A helical minibinder against a bacterial S24/S26 peptidase domain

The surface covered by the binder was a patch of beta strands and adjoining loops on a bacterial peptidase S24/S26A/S26B/S26C domain-containing protein. Aromatic and aliphatic side chains lay there among arginines and acidic residues. The binder was a helical protein of 94 residues. All structures and effects described here came from computation, and none was measured in an experiment.

Target sequence: MHTYSASYYASTREVHEGVMLTLPMFIESVKCGFPSPADGHQEQLELDEYLIRNPNATFLLRASGESMIGVGIYDGDLLVVDRAEQAVAGRIVIVRIYDEFTCKRLIRYNDAWWLKAENPTFKAFPIPEDAEIFGVVTRNIHDLLKA

Starting binder sequence: MVLTDAEEKAFSKRMVDRAIARLGDPNDPVAQVLRELRGLVDEMEKDLPPALDVVAIYVEFRAVQGEPIDHEAAYRRARRVLRMVRASMRRRGL

The predicted pose of the binder on its target:
Amino acid sequence: MHTYSASYYASTREVHEGVMLTLPMFIESVKCGFPSPADGHQEQLELDEYLIRNPNATFLLRASGESMIGVGIYDGDLLVVDRAEQAVAGRIVIVRIYDEFTCKRLIRYNDAWWLKAENPTFKAFPIPEDAEIFGVVTRNIHDLLKA
Amino acid sequence: MVLTDAEEKAFSKRMVDRAIARLGDPNDPVAQVLRELRGLVDEMEKDLPPALDVVAIYVEFRAVQGEPIDHEAAYRRARRVLRMVRASMRRRGL
């Protein structure tokens, strides 16, 4: 189930008795490949405030396909999409082309707007005249427990 | 690709109108709130709140995917957006 109201939004927090999800975050980074020294320093992090800048203008959707694997967006990932963020060059956007939604990087090239997949098997193309940008992808959430 | 105020207004009108049409039932509570939001879009000339069309965008995503909407959640968010837009208009003397 994918709904905008279940994504984080203030209403879901209030519906769940107003509990903010606050988690400890260790200050020192963990080195992949070798054990890191544990120093025990922690800060408290409110996860939803960390992940979402503009909650009223943010919605969630599932990524589909392989066109963005070059930036770590895989099929089934949960995308945090922000309607309030400006669609400037270099940002990843959700765009409606004809009757389909797709996720692409927005590029400025030769004084024109282009859309680029982050997968070398896909060619960049000029943004179609009737394309509609629905928001900027600010985060993706990849579930490493799934196959 | 920053939109002008006129382009943002045209976009919001298009999104809300499309969502109302996709809901289909004129008595749908979500459609009723969207019609109220539509009226506010007509009144505003600039600085439309980005949240204004988020429910409409949600409806469009679900329709394109062939999936039903969560009506209760959509209604609650549409009502919240309506209240926020009206409060914003009062602060600006609109």

In the starting model, binder helix 3 laid V54, I57, F61 and V64 across a nonpolar patch that included target F59, L61, F101 and F134. Helix 1 presented R14 and R18 to target E132, while binder E8 and D53 paired with target R83. Each design was made from the best design so far and compared with it. Substitutions always refer to the binder.

The first design, F11A/I57V, was predicted to be neutral and was not kept. In helix 1, F11 had rested against target R83, E132 and F134, whereas alanine only grazed R83. In helix 3, valine preserved the contacts of I57 with target F59 and F134. Binder E8 lost its salt bridge, but binder R22 gained one with target D99. The smaller side chains were tolerated together, perhaps because such gains offset the losses.

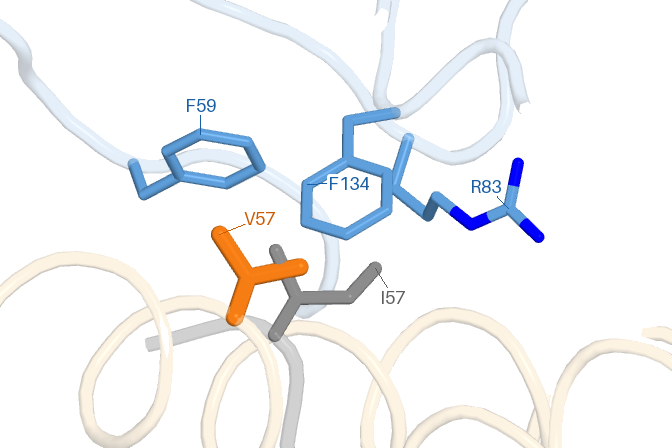
I57V beside target F59, R83 and F134, with the old side chain in gray, the new one in orange and target residues in blue. In every panel, a dashed line is a polar contact in that particular model; the text follows the consensus of the predictions, so the two can differ.

For R77Q, in helix 4, the prediction was also neutral, and arginine stayed. It had touched target Y9 and donated hydrogen bonds to the backbone of target P55, N56 and T58. The shorter glutamine made only marginal contact with N56, which suggested that those bonds contributed little.

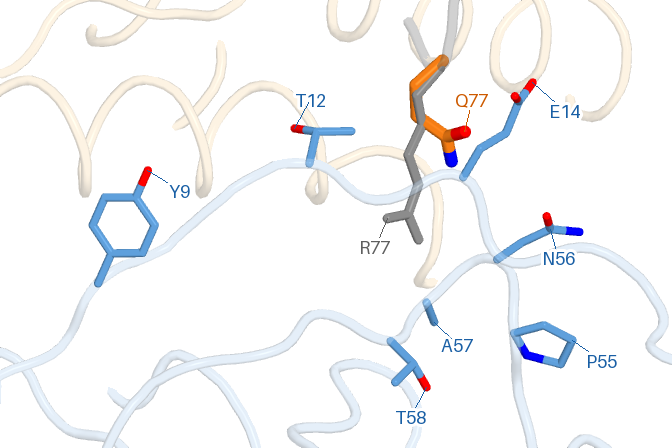
R77Q with target Y9, T12, E14 and the stretch from P55 to T58.

P50N was predicted to be beneficial and became the best design so far. Near the start of helix 3, proline had leaned on target A84, while asparagine lay against target R83. A polar amide may be a better neighbor for that arginine, although no hydrogen bond appeared. Binder E60 also lost its packing against target R96, F101 and F134, so the contacts explained the gain only in part.

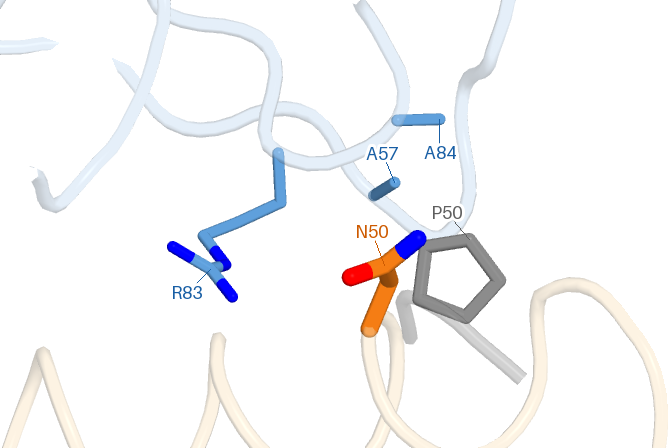
P50N near target A57, R83 and A84.

D53Q/V54Q/F61L, all in helix 3, was predicted to be strongly deleterious and was discarded. The variant could not be placed on the target with confidence. Binder D53 had formed a salt bridge with target R83, V54 had covered target A57 and F59, and F61 had met target L61, F101 and F134. Removing a charge pair and putting an amide on a nonpolar surface were both plausible costs, but no single substitution could be blamed.

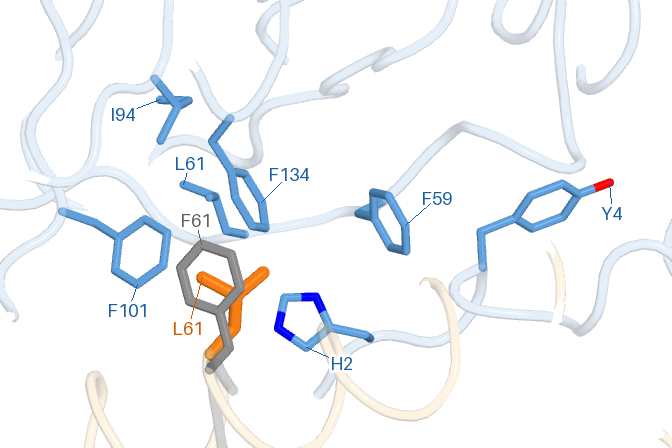
F61L among target residues including F59, L61, I94, F101 and F134.

A beneficial effect was predicted for F61I, which was carried forward. Isoleucine remained against target F101 and F134, although in this model it no longer reached target L61. The site evidently did not need an aromatic ring, and a compact, branched side chain may have fitted more easily beside the target's own rings.

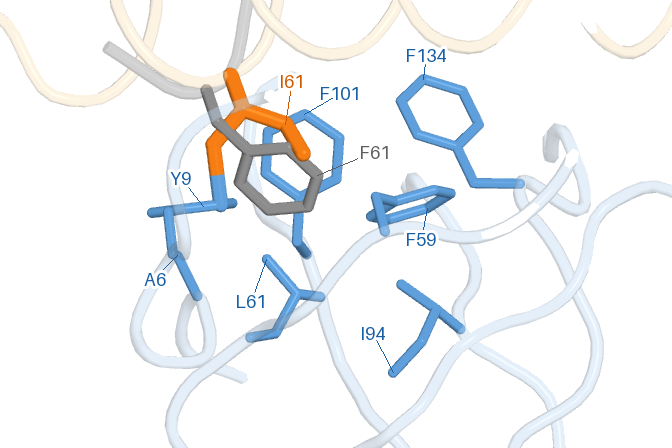
F61I with target residues including F59, L61, I94, F101 and F134.

The pair F11Q/P49R was predicted to be beneficial and joined the best design so far. Glutamine exchanged the packing of F11 against target R83, E132 and F134 for a hydrogen bond to R83, a reasonable match for a position flanked by charges. Binder M15 also settled against R83, and binder R18 and E60 against target R96. Position 49, in helix 3, had no stable target contact with either residue, but an indirect contribution from it could not be excluded.

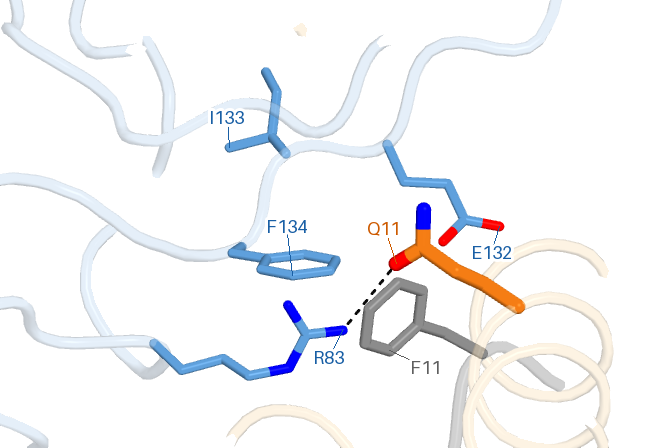
F11Q beside target R83, E132, I133 and F134.

I57L was predicted to be strongly deleterious, and isoleucine was retained. Leucine still touched target F59 and F134 but gave up target R83. Farther along the helix, binder I61 lost target F134 and binder V64 lost target F101, and new hydrogen bonds elsewhere did not compensate. The two isomers differ in where they branch, so the shape of leucine probably disturbed the seating of helix 3.

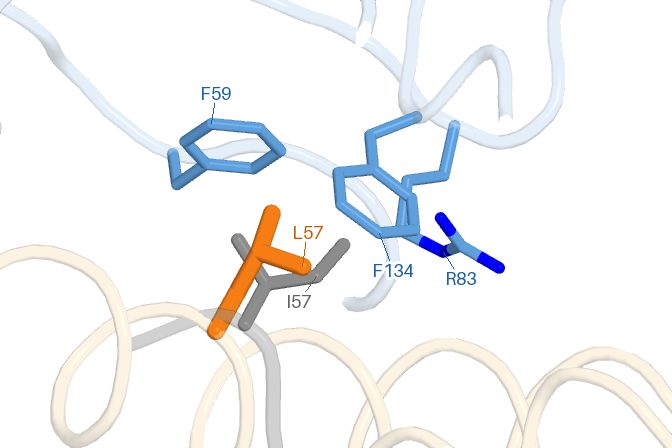
I57L with target F59, R83 and F134.

R18Q, in helix 1, was predicted to be strongly deleterious and was dropped. Arginine had formed a salt bridge with target E132 and lain against target R96 despite their like charges. Glutamine scarcely reached R96, and the neighboring bridge from binder R14 to E132 disappeared too. Pairing with E132 appeared to be worth more than any relief from repulsion.

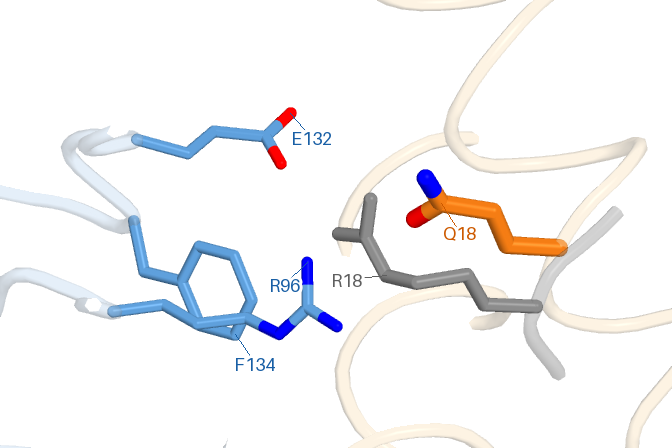
R18Q near target R96, E132 and F134.

In the loop after helix 3, E67L was predicted to be neutral and was not adopted. Glutamate had no lasting contact with the target, and leucine merely brushed target S5, presumably burying too little surface to matter.

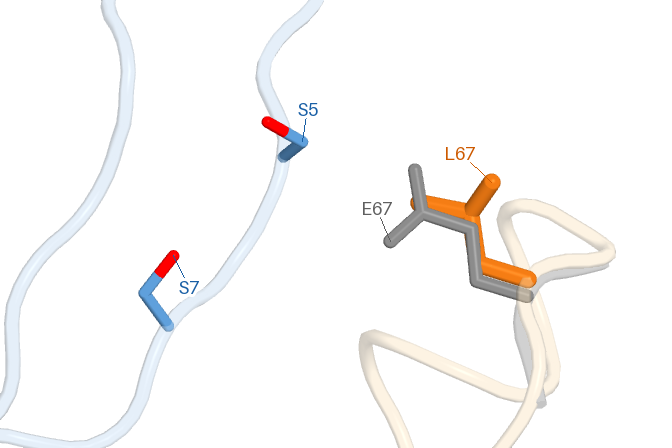
E67L near target S5 and S7.

The combination E8S/L40R/M44T was predicted to be beneficial and became the best design so far. These positions lay in helix 1, helix 2 and the following loop. None held a steady target contact before or after, E8 having already lost its starting salt bridge, and elsewhere a hydrogen bond from binder R80 to target N56 was lost. The contacts did not explain the gain. Replacing nonpolar residues with polar ones might have suited the binder's own fold, but the substitutions were not tested separately.

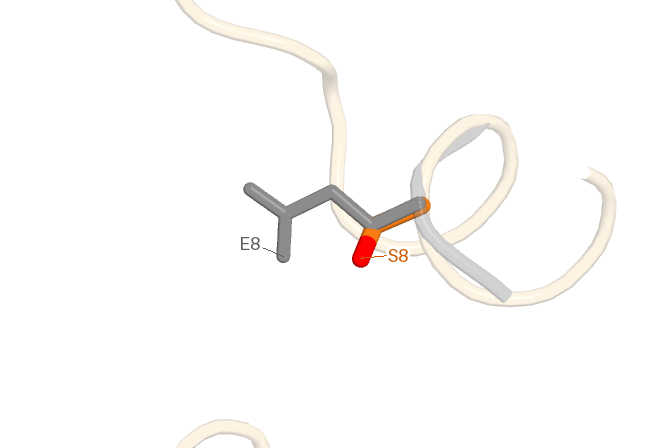
E8S, with no target residue close enough to be drawn.

For E60L, in helix 3, the prediction was deleterious, so glutamate remained. It had formed a salt bridge with target R96 and rested against R96 and target F101, though it also lay near the like charge of target D99. Leucine made only a glancing contact with target F134, and binder R18 lost its packing against R96. The carboxylate may have helped to hold these two arginines close, which a hydrocarbon could not do.

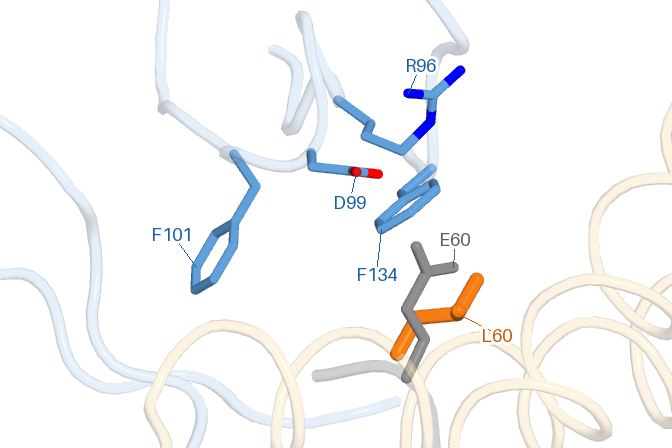
E60L with target R96, D99, F101 and F134.

E67K was predicted to be deleterious and was set aside. Neither glutamate nor lysine held a contact with the target from this loop, although binder I61 lost a contact with target L61 that it had regained. Since leucine had been tolerated, the added positive charge was a likelier cause than the missing negative one, but the contacts offered no clear explanation.

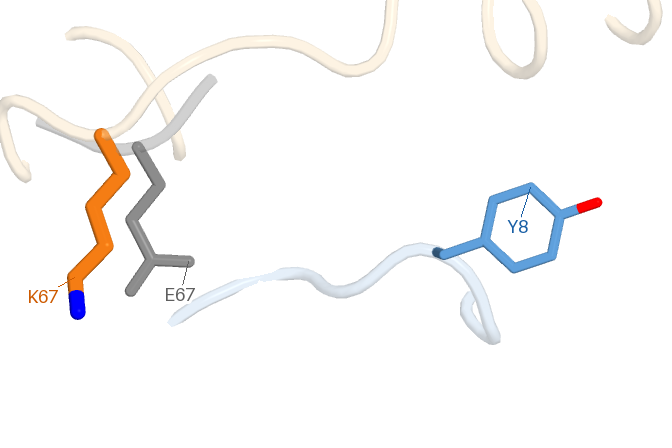
E67K near target Y8.

A neutral effect was predicted for R80M, in helix 4, and it was not kept. Arginine had formed a salt bridge with target E14, while methionine only skimmed target N56. This charge pair at the edge of the interface seemed dispensable, perhaps because water competed for both partners.

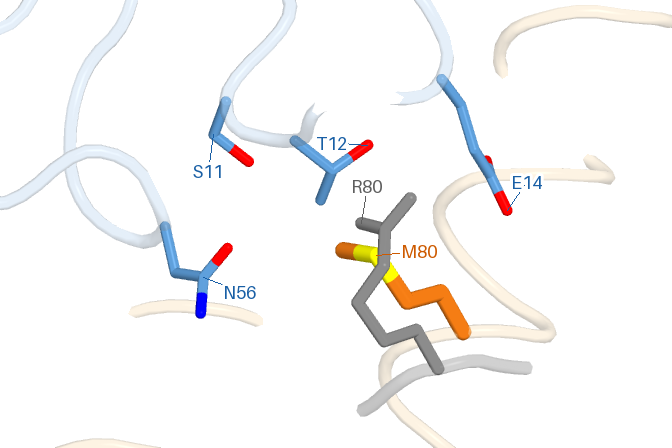
R80M with target S11, T12, E14 and N56.

Q11N was predicted to be deleterious, leaving glutamine in place. Q11 had hydrogen-bonded to target R83 and lain against target E132. Asparagine, with the same amide on a chain one methylene shorter, hardly reached either. Length therefore seemed to matter for an amide here, although the earlier alanine variant suggested that the hydrogen bond was not indispensable in every setting.

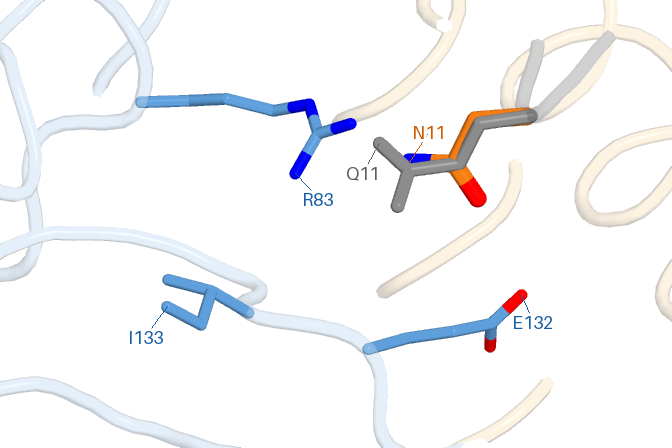
Q11N beside target R83, E132 and I133.

R14N/R18E was predicted to be strongly deleterious and was rejected. No reliable binding arrangement emerged for the variant. Both helix 1 arginines had formed salt bridges with target E132, and the substitutions removed these partners while bringing a negative charge near that glutamate. The result agreed with R18Q, but did not reveal how much R14 contributed by itself.

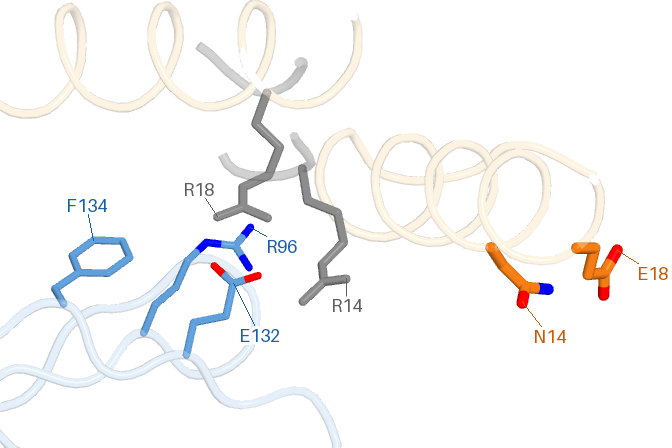
R14N/R18E laid onto the pose of the earlier design, with target R96, E132 and F134.

R80Y was predicted to be neutral, and arginine was retained. Tyrosine replaced the salt bridge to target E14 with a hydrogen bond and packing against the same residue. Arginine, methionine and tyrosine thus fared alike, suggesting little preference at this position.

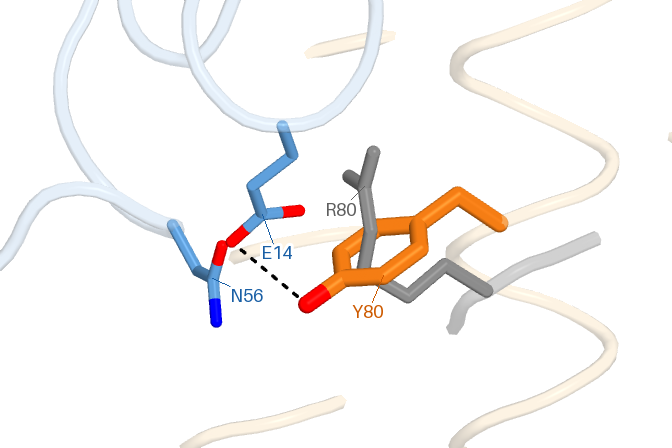
R80Y near target E14 and N56.

I57L, repeated in the background that now included E8S/L40R/M44T, was again predicted to be strongly deleterious and was not kept. Leucine touched target F59 and F134 and this time reached target F101. As before, it lost target R83, and binder I61 lost target F134. The recurring pattern supported the inference that this site was sensitive to side-chain shape.

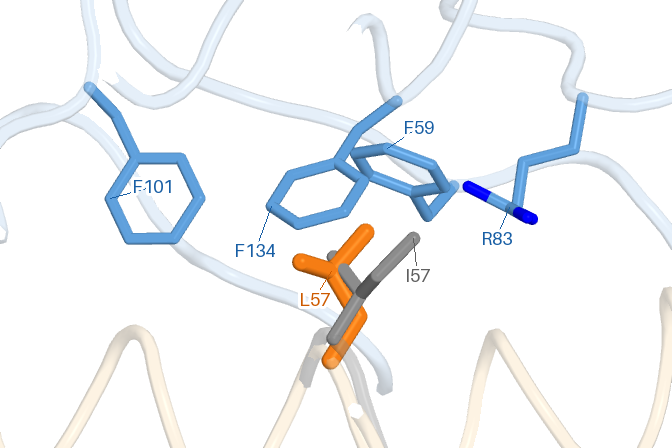
I57L with target F59, R83, F101 and F134.

The best design overall carried E8S/F11Q/L40R/M44T/P49R/P50N/F61I. It was predicted to be a large improvement on the start, and its interface was modelled with confidence.

Final binder sequence: MVLTDAESKAQSKRMVDRAIARLGDPNDPVAQVLRELRGRVDETEKDLRNALDVVAIYVEIRAVQGEPIDHEAAYRRARRVLRMVRASMRRRGL

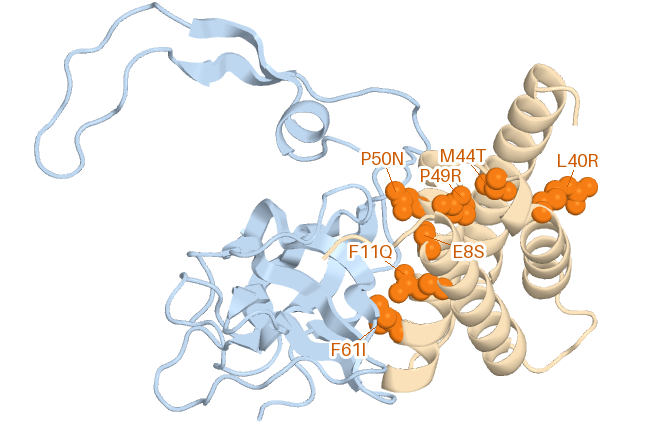
The final complex, with the target in pale blue, the binder in pale orange and side chains that differ from the start as orange spheres.

On the nonpolar patch formed by target F59, L61, F101 and F134, the predictions favored branched aliphatic side chains from helix 3. Isoleucine was preferred to phenylalanine at binder position 61 and strongly preferred to leucine at 57, where valine was tolerated alongside F11A. Binder V54 and V64 completed this surface, but neither was varied alone. Binder M1, which hydrogen-bonded to the backbone of target A87 and lay against target W113, I127 and I133, was never varied.

Around that patch, the predictions favored complementary polar groups. Target E132 was met by binder R18, supported by R14, and target R96 by an acidic residue at binder position 60. Target R83 was served by binder D53, asparagine at 50 and an amide of glutamine's length at 11. Binder positions 77 and 80 were comparatively permissive. The changes to avoid, by these predictions, were leucine at 57 or 60, loss of arginine at 18, asparagine at 11, lysine at 67 and the combination D53Q/V54Q/F61L.